# Mutating a nanobody against a Verrucomicrobiales acyl-CoA thioester hydrolase

The target is an acyl-CoA thioester hydrolase from Verrucomicrobiales, possibly just one domain of it.

Target sequence: MSDGASPSPQPPSPRYTGTIRVYYFDTDAGGVVHNVAYLRMIEVVRTDLAANLGWTMKEMADTGIVPVVARTEIDYLKPARLGDDLRIEGRLVSFEKIRFHLEFEIFRASDGVLLTRCRQTMVTVNIASGRPQPVLKRWVETFPDLISR

Starting nanobody, numbered sequentially: QVQLVESGGGLVQAGGSLRLSCAASRRTSSIVDMAWFRQAPGKEREFVAKIGWYPGRTTYGDSVKGRFTISRDKGKNTVYLQMDSLKPEDTAVYYCAASFRFNNLESPSEADYWGQGTQVTVSS

A model of the two together, with the target as the first chain:
Amino acid sequence: MSDGASPSPQPPSPRYTGTIRVYYFDTDAGGVVHNVAYLRMIEVVRTDLAANLGWTMKEMADTGIVPVVARTEIDYLKPARLGDDLRIEGRLVSFEKIRFHLEFEIFRASDGVLLTRCRQTMVTVNIASGRPQPVLKRWVETFPDLISR
Amino acid sequence: QVQLVESGGGLVQAGGSLRLSCAASRRTSSIVDMAWFRQAPGKEREFVAKIGWYPGRTTYGDSVKGRFTISRDKGKNTVYLQMDSLKPEDTAVYYCAASFRFNNLESPSEADYWGQGTQVTVSS
């Protein structure tokens, strides 16, 4: 049901699209992608999105500051199957002092059908101490419209 | 919302140089990739050059590689195209493009914003 679901325009947010082929190790015996496999595919695109946002592996190594997943919400709308090419779009929706919010949409590349929607809450953490850290200063400077709270 | 304004076009002799600039008028947009395309009369828009947001990786169309240089200012809302060793074949309207996607902004369908274009004419 659509309680409070009135669409509000969202400002454009920076995003990255990757393509992943479904292989046997992603599927159950019937050739349907296992629900857990979507999370690994999302992580691939999330990693590339982060790199484009200035959070490369070198940046993480140099600073000791890494993103960790605090929450994942995922909607499985239609199944992906063995041999499908999946187009996965990930975007930085908003951020706070120590948290940032990502959204992912997974489409079947052949016909553009939306298969899966995912939202993730990330926390910025110092790897040595385990303590929360501020999001990248570059994000605050470049994307002021994405600051929430 | 976002407006892209090109400048620097004009008439130049073959072998000469021009520098184009494109400024994004921004209020609320999250522009990441910026690029130049060109369109000669009767032809489709052709990719010329792209520059990414960070670390600012550049990509060039084969016909301009080695002759054209794309760059971006420190504030990242102005992009430049330095065009050296110009040829009559470079004659076209040059368009600035931008995107809020980190996709391959090498096709016109991947642009989210367009400028109005600036004419470059290279005489023999």
């Amino acid at each position: 049901m659509s309680d409070g679901a009135s669409p509000s325009p969202q400002p454009p947010s920076p995003r990255y699209t990757g393509t992943i082929r479904v292989y046997y190790f992603d599927t159950d015996a019937g050739g349907v992608v296992h629900n857990v496999a979507y999370l690994r595919m999302i992580e691939v695109v999330r990693t590339d999105l982060a790199a484009n946002l200035g959070w490369t592996m070198k940046e993480m190594a140099d600073t000791g500051i890494v993103p960790v997943v605090a929450r994942t919400e995922i909607d499985y709308l239609k199944p992906a199957r063995l041999g499908d090419d999946l187009r996965i779009e990930g975007r930085l929706v908003s951020f706070e002092k120590i948290r940032f919010h990502l959204e992912f949409e997974i489409f079947r590349a052949s016909d553009g059908v939306l298969l899966t929607r995912c939202r993730q809450t990330m926390v910025t953490v110092n790897i040595a101490s385990g303590r929360p850290q501020p999001v990248l200063k570059r994000w605050v400077e470049t994307f002021p419209d994405l600051i929430s709270r | 919302q976002v407006q892209l304004v090109e400048s620097g076009g004009g008439l130049v002799q073959a072998g000469g140089s021009l520098r184009l600039s494109c400024a994004a008028s921004r209020r609320t947009s999250s522009i990441v990739d910026m690029a130049w395309f060109r369109q000669a009369p009767g032809k489709e828009r052709e990719f010329v050059a792209k520059i990414g947001w960070y670390p600012g990786r550049t990509t060039y169309g084969d016909s301009v590689k080695g002759r054209f240089t794309i760059s971006r200012d420190k504030g990242k809302n102005t992009v430049y195209l330095q065009m050296d060793s110009l040829k009559p074949e470079d004659t076209a309207v040059y368009y600035c493009a931008a995107s809020f996607r980190f996709n391959n902004l090498e096709s016109p369908s991947e642009a989210d914003y367009w400028g109005q274009g600036t004419q470059v004419t290279v005489s023999s």

All structures here, and all verdicts on whether a change strengthens, weakens or maintains binding, are computed rather than measured.

## Step 1: S30→N and F100→R

The binder's S30, in CDR1, only grazes target P12, P14, F143 and L146. Its F100, in CDR3, rests on target P12 and R15 and hydrogen-bonds to R15 backbone to backbone.

The variant is far less likely to bind, by the model, so the starting design remains the baseline. No reliable pose emerges. Placing an arginine beside the target's R15 may cause charge repulsion.

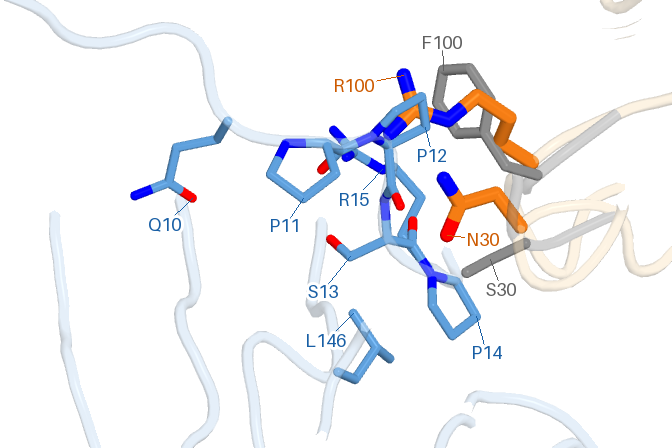
F100→R and S30→N laid onto the earlier pose near target P12, P14 and R15, with old side chains gray, new ones orange and target residues blue. Each close-up shows one of several predicted models, with close polar atoms joined by dashes; the text follows the consensus of the predictions, so the two can differ.

## Step 2: R26→K and F100→S

In the binder's CDR1, R26 has no lasting contact with the target, while F100 still lies against target P12 and R15.

This pair is expected to help and becomes the baseline. K26 stays off the interface. S100 keeps the backbone bond and adds another hydrogen bond to target R15. Binder S29 now hydrogen-bonds to target D145, and binder V32 reaches target P14. The serine is the likelier contributor, perhaps because a small polar group lets the loops settle closer.

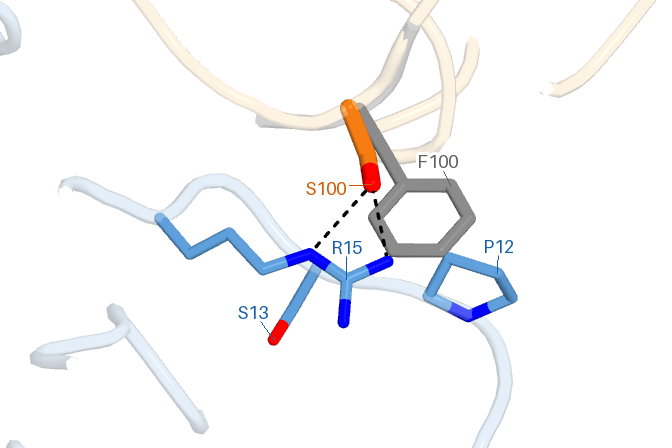
F100→S beside target P12, S13 and R15.

## Step 3: W53→F and R101→W

The binder's W53, in CDR2, spans target L53, R138, T142 and F143. Its R101 hydrogen-bonds to target T17 and forms a salt bridge with E89, but also presses against the like-charged R15.

Together these mutations are expected to hurt badly, and both are dropped. The model cannot place the variant with confidence. Phenylalanine may cover too little of the helical patch, or tryptophan may be too bulky at 101.

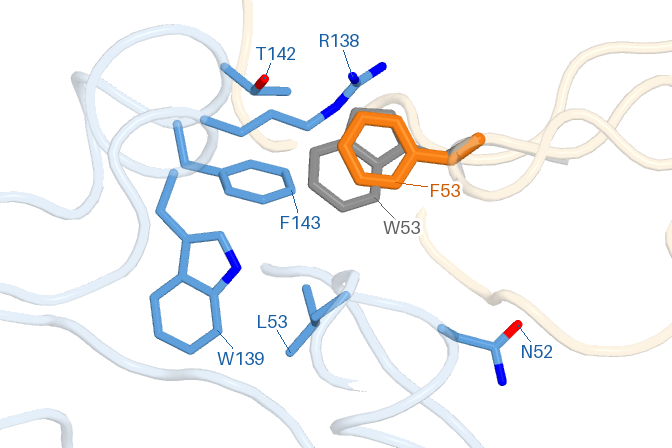
W53→F among target L53, R138, T142 and F143.

## Step 4: S30→N and R101→N

Binder S30 now just brushes target P12, and binder R101 sits among target R15, T17 and E89.

By the model, this variant is more likely to bind, and it takes over as the baseline. N30 hydrogen-bonds to the target's P12 backbone and lies against P14, F143 and L146. N101 still touches target R15, without the repulsion, though the salt bridge is gone.

The pose shifts too. Binder W53 gains a hydrogen bond to target T142, binder S100 gains one to the P12 backbone, and binder N103 meets target Y16, while binder S29 loses several contacts. Better CDR1 packing and charge relief are both plausible causes. Since S30→N is tolerated here, F100→R looks like the problem in step 1.

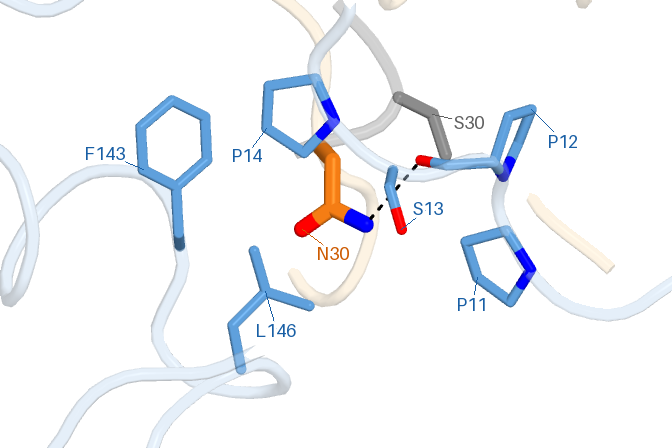
S30→N beside target P12, P14, F143 and L146.

## Step 5: T28→S and N30→S

The binder's T28 leans on target D145, and its N30 links the target's P12 backbone with P14, F143 and L146.

The swap is expected to hurt, so the baseline stands. S28 hardly reaches D145, and S30 only rests on P12. Despite some gains elsewhere, the hydrogen bonds that W53 and S100 picked up in step 4 disappear. Serine at 30 may be too short to hold that arrangement.

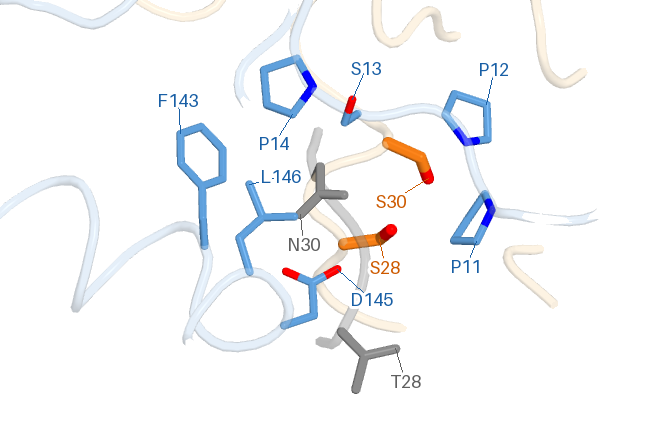
N30→S and T28→S near target P12, P14, F143 and D145.

## Step 6: W53→T and N103→F

Binder W53 covers the helical patch and hydrogen-bonds to target T142. Binder N103 lies along target Y16 and T17, bonding to the T17 backbone.

Binding becomes much less likely, by the model, and neither mutation is kept. There is no trustworthy pose to inspect. Threonine offers far less surface than tryptophan and phenylalanine has no hydrogen-bonding side chain, so either loss could matter.

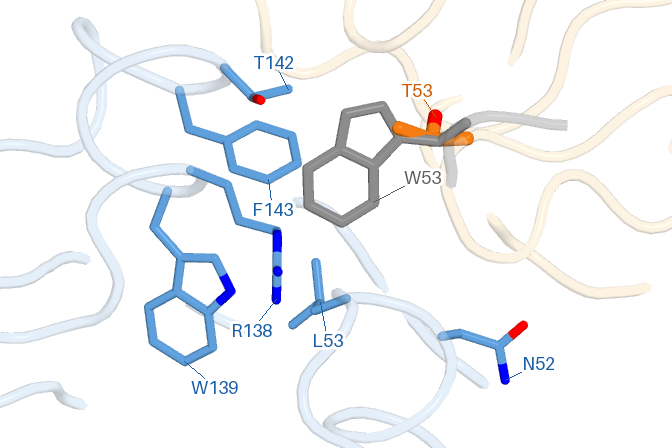
W53→T among target L53, R138, T142 and F143.

## Step 7: T28→R and N30→S

Again, binder T28 starts against target D145, and binder N30 against P12, P14, F143 and L146.

This combination is expected to hurt and is set aside. R28 only skims D145 and forms no salt bridge. S30 keeps just the P14 contact, and binder Y113 comes off target P12. The mutation shared with step 5 points toward the loss of N30.

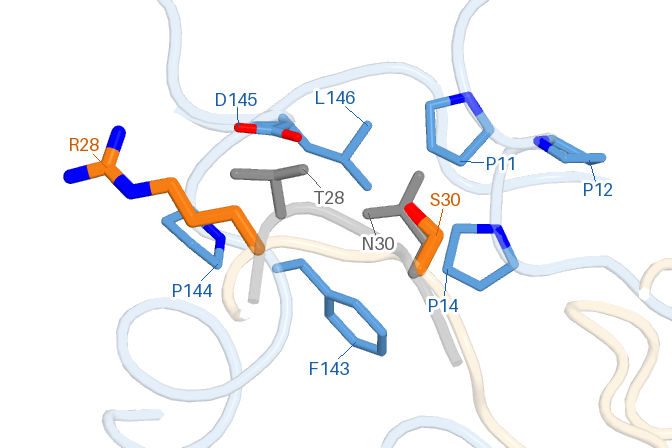
N30→S and T28→R near target P12, P14, F143 and D145.

## Step 8: S29→F and Y54→A

The binder's S29 lightly touches target P11, T142 and D145. Its Y54, in CDR2, lies against target R138.

The model rates the variant less likely to bind, leaving the baseline in place. F29 does settle on P11 and D145, and binder W53 adds contacts with target R138 and W139, but A54 scarcely reaches N52 or R138. Losing the aromatic ring beside the arginine may outweigh those gains.

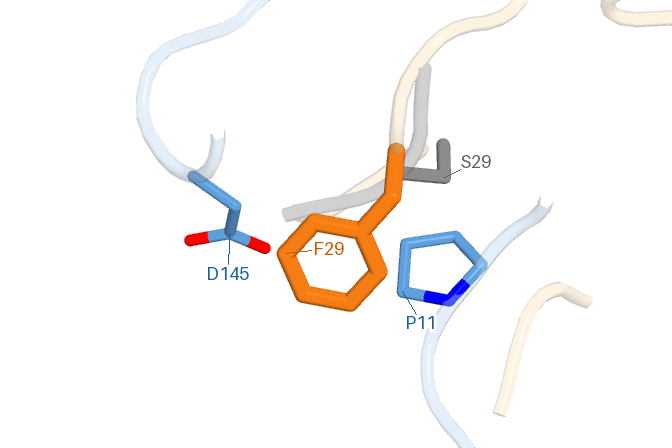
S29→F beside target P11 and D145.

## Step 9: T28→D and S109→Y

Binder T28 contacts target D145, whereas binder S109, in CDR3, makes no consistent contact.

These mutations are expected to make little difference, and the baseline is retained. D28 touches target P144 and D145, bringing like charges together, and Y109 stays clear. Binder N30 gains target P11 as binder Y113 loses P12. Position 28 may be peripheral enough to tolerate the repulsion.

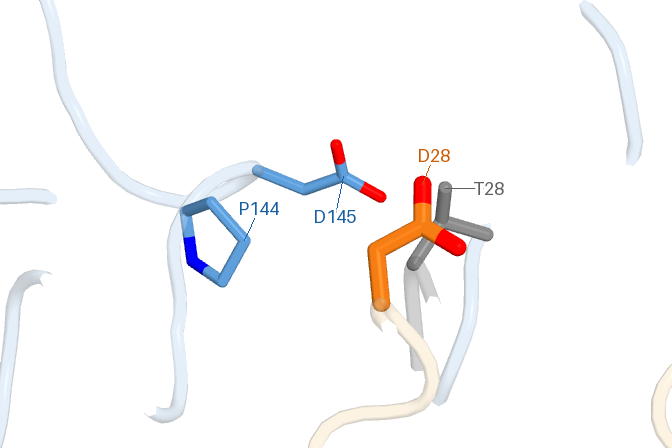
T28→D beside target P144 and D145.

## Step 10: S100→G and F102→R

Binder S100 hydrogen-bonds to the backbones of target P12 and R15. Binder F102 also pairs with the R15 backbone, and its ring nestles among target P14, Y16, L49, N52 and L53.

A large drop in the chance of binding is predicted, and the pair is discarded. No dependable pose is found. Arginine would put a charge into a mostly hydrophobic site, and glycine could loosen the loop.

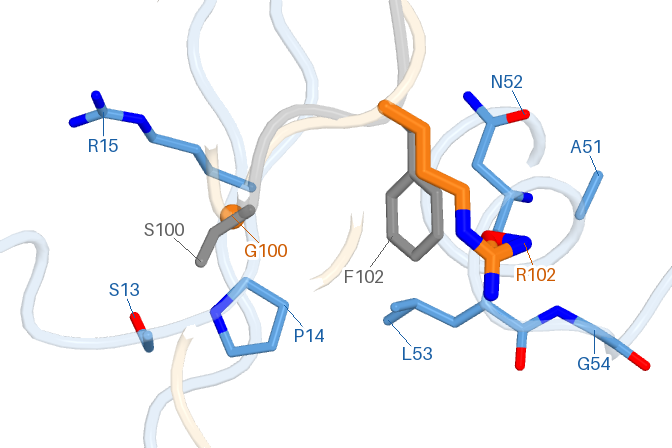
F102→R and S100→G near target P14, R15, N52 and L53.

## Step 11: N30→S, D33→L and S100→Y

The binder's N30 and S100 both hydrogen-bond to the target's P12 backbone. Its D33, in CDR1, has no stable contact.

The trio is expected to hurt and is not carried forward. S30 keeps the P12 bond but loses F143 and L146, and L33 stays off the target. Y100 retains the R15 backbone pairing but not the bond to P12. Binder F102 and Y113 lose target Y16 and P12, respectively. This fits a preference for asparagine at 30 and serine at 100, without separating the two.

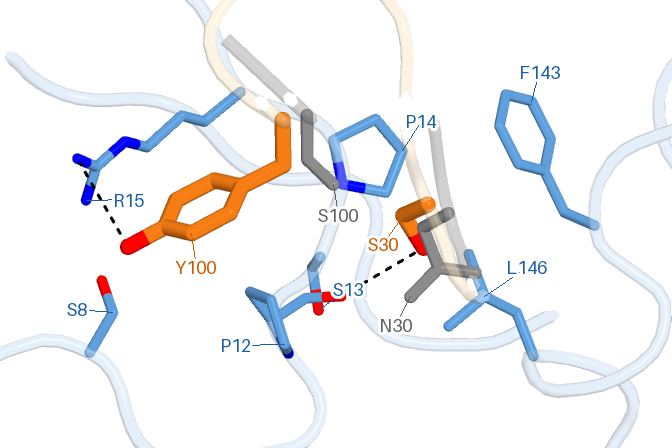
N30→S and S100→Y near target P12, S13, P14 and R15.

## Step 12: Y54→W and Y113→D

Binder Y54 rests on target R138, and binder Y113, at the end of CDR3, on target P12.

The result is less likely to bind, by the model, so nothing changes in the baseline. W54 keeps R138 and adds target G54, but D113 leaves the interface and binder F102 loses target Y16. Aromatic rings stack well on proline, so removing Y113 is a plausible cost.

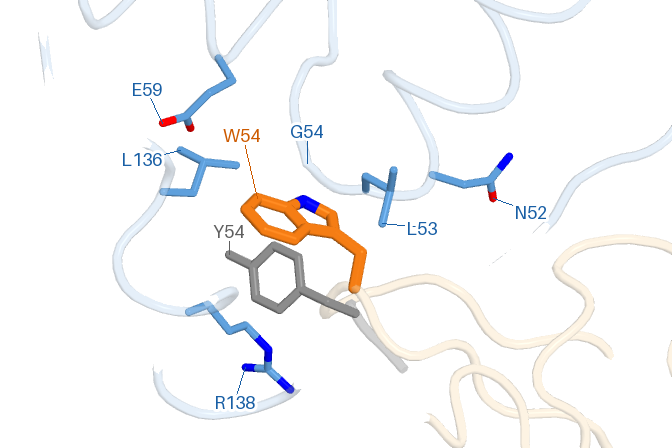
Y54→W near target G54 and R138.

## Step 13: Y54→W, S100→W and F102→Y

On the binder, Y54 touches target R138, S100 bonds to target P12 and R15, and F102 fills the site by target L49 and L53.

Enlarging all three is expected to hurt severely, and the variant is rejected. Its pose is too uncertain to read. W54 still allowed docking in step 12, so suspicion falls on crowding at 100 or an unwelcome hydroxyl at 102.

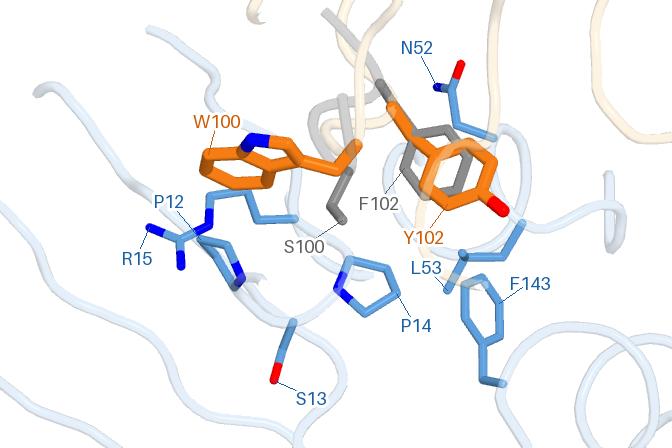
F102→Y and S100→W near target P12, R15, N52 and L53.

## Step 14: T28→S, S29→R and S107→R

Binder T28 touches target D145, and binder S29 grazes P11, T142 and D145. Binder S107, in CDR3, makes no regular contact.

The model finds this variant more likely to bind, making it the new baseline. R29 lies against target P11 and forms a salt bridge with D145. S28 and R107 have no lasting contacts, and binder S100 gives up its bond to target P12. The salt bridge is the most plausible benefit, though R29 is never tested alone.

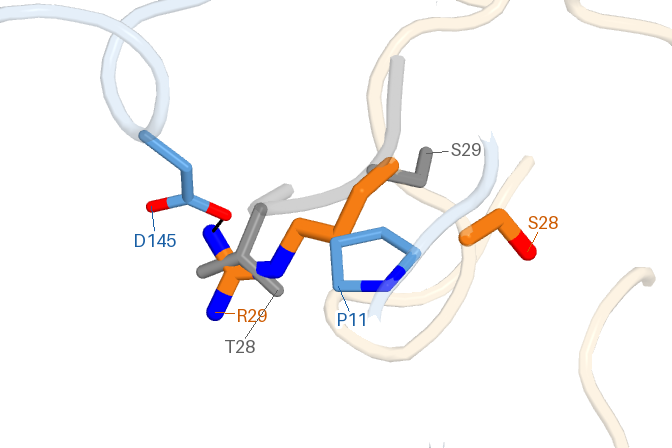
S29→R and T28→S beside target P11 and D145.

## Step 15: V32→D and Y113→V

The binder's V32, in CDR1, sits against target F143, and its Y113 against target P12.

This pair is expected to do substantial harm, and the baseline holds. No convincing pose results. A carboxylate is a poor partner for a phenyl ring, and valine may not reach the proline.

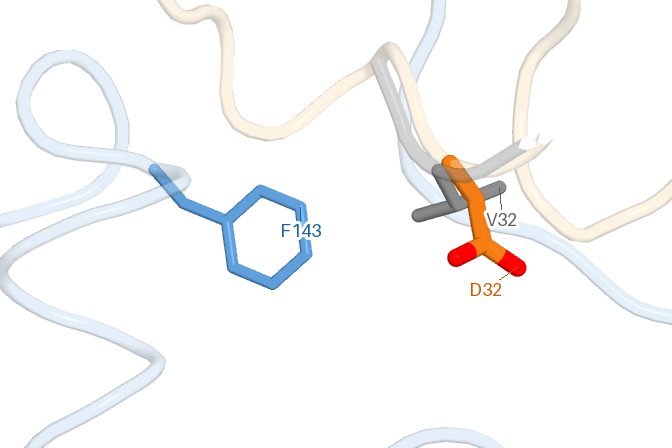
V32→D laid onto the earlier pose beside target F143.

## Step 16: D112→W and Y113→W

Binder D112, in CDR3, touches target P12 and forms a salt bridge with R15. Binder Y113 also touches P12.

By the model, the variant is far less likely to bind, and it is not adopted. Both tryptophans contact P12, W112 also meets R15, and binder Y54 gains a hydrogen bond to target R138. The salt bridge is lost, however, and extra bulk apparently cannot replace it.

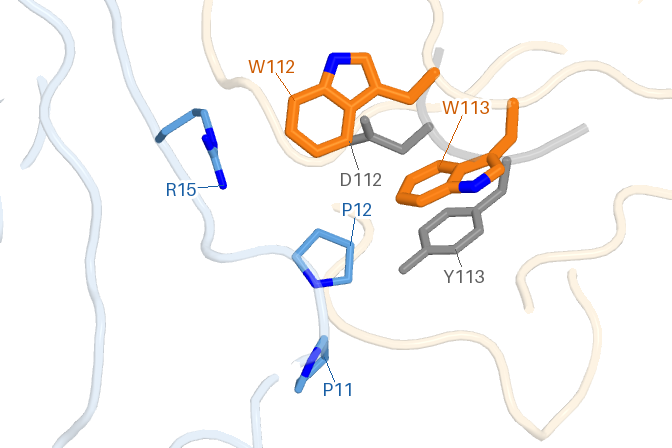
D112→W and Y113→W near target P11, P12 and R15.

## The best design

The step 14 design is the best overall. It carries R26→K, T28→S, S29→R, S30→N, F100→S, R101→N and S107→R. By the model, it is far more likely to bind than the starting nanobody, and its interface is predicted with confidence.

Final sequence: QVQLVESGGGLVQAGGSLRLSCAASKRSRNIVDMAWFRQAPGKEREFVAKIGWYPGRTTYGDSVKGRFTISRDKGKNTVYLQMDSLKPEDTAVYYCAASSNFNNLERPSEADYWGQGTQVTVSS

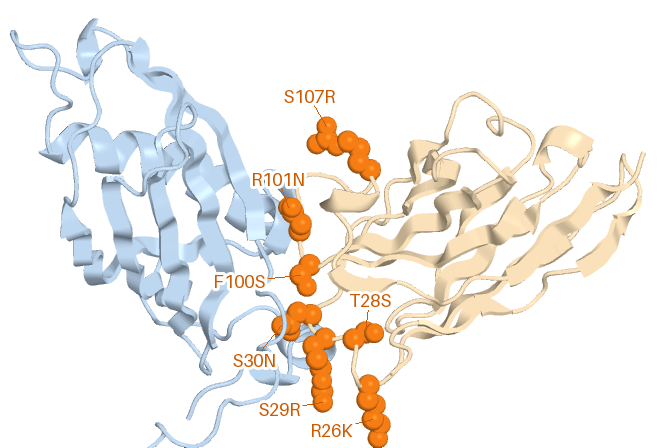
The whole final complex, with the target pale blue, the binder pale orange and side chains that differ from the start as orange spheres.

## What this target wants

The predictions favor a binder that holds both the target's P11–T17 stretch and the neighboring helices. Because mutations always come in groups, each preference is an inference.

In CDR3, the model favors a small polar serine at 100 and phenylalanine at 102, both pairing with the target's R15 backbone while the ring sits by target L49 and L53. Neutral asparagines suit 101 and 103, an acid at 112 complements target R15, and tyrosine at 113 covers target P12.

In CDR1, it favors arginine at 29 for target D145, asparagine at 30 for the target's P12 backbone, and hydrophobic valine at 32 for target F143. In CDR2, it favors tryptophan at 53 across the helical patch and tyrosine at 54 against target R138. Binder positions 26, 28, 107 and 109 appear to contribute little directly.

The predictions argue against positive charge or bulk at binder positions 100 and 101, charge at 32 or 102, smaller side chains at 30, 53, 54 or 113, and trading the D112 salt bridge for a larger ring.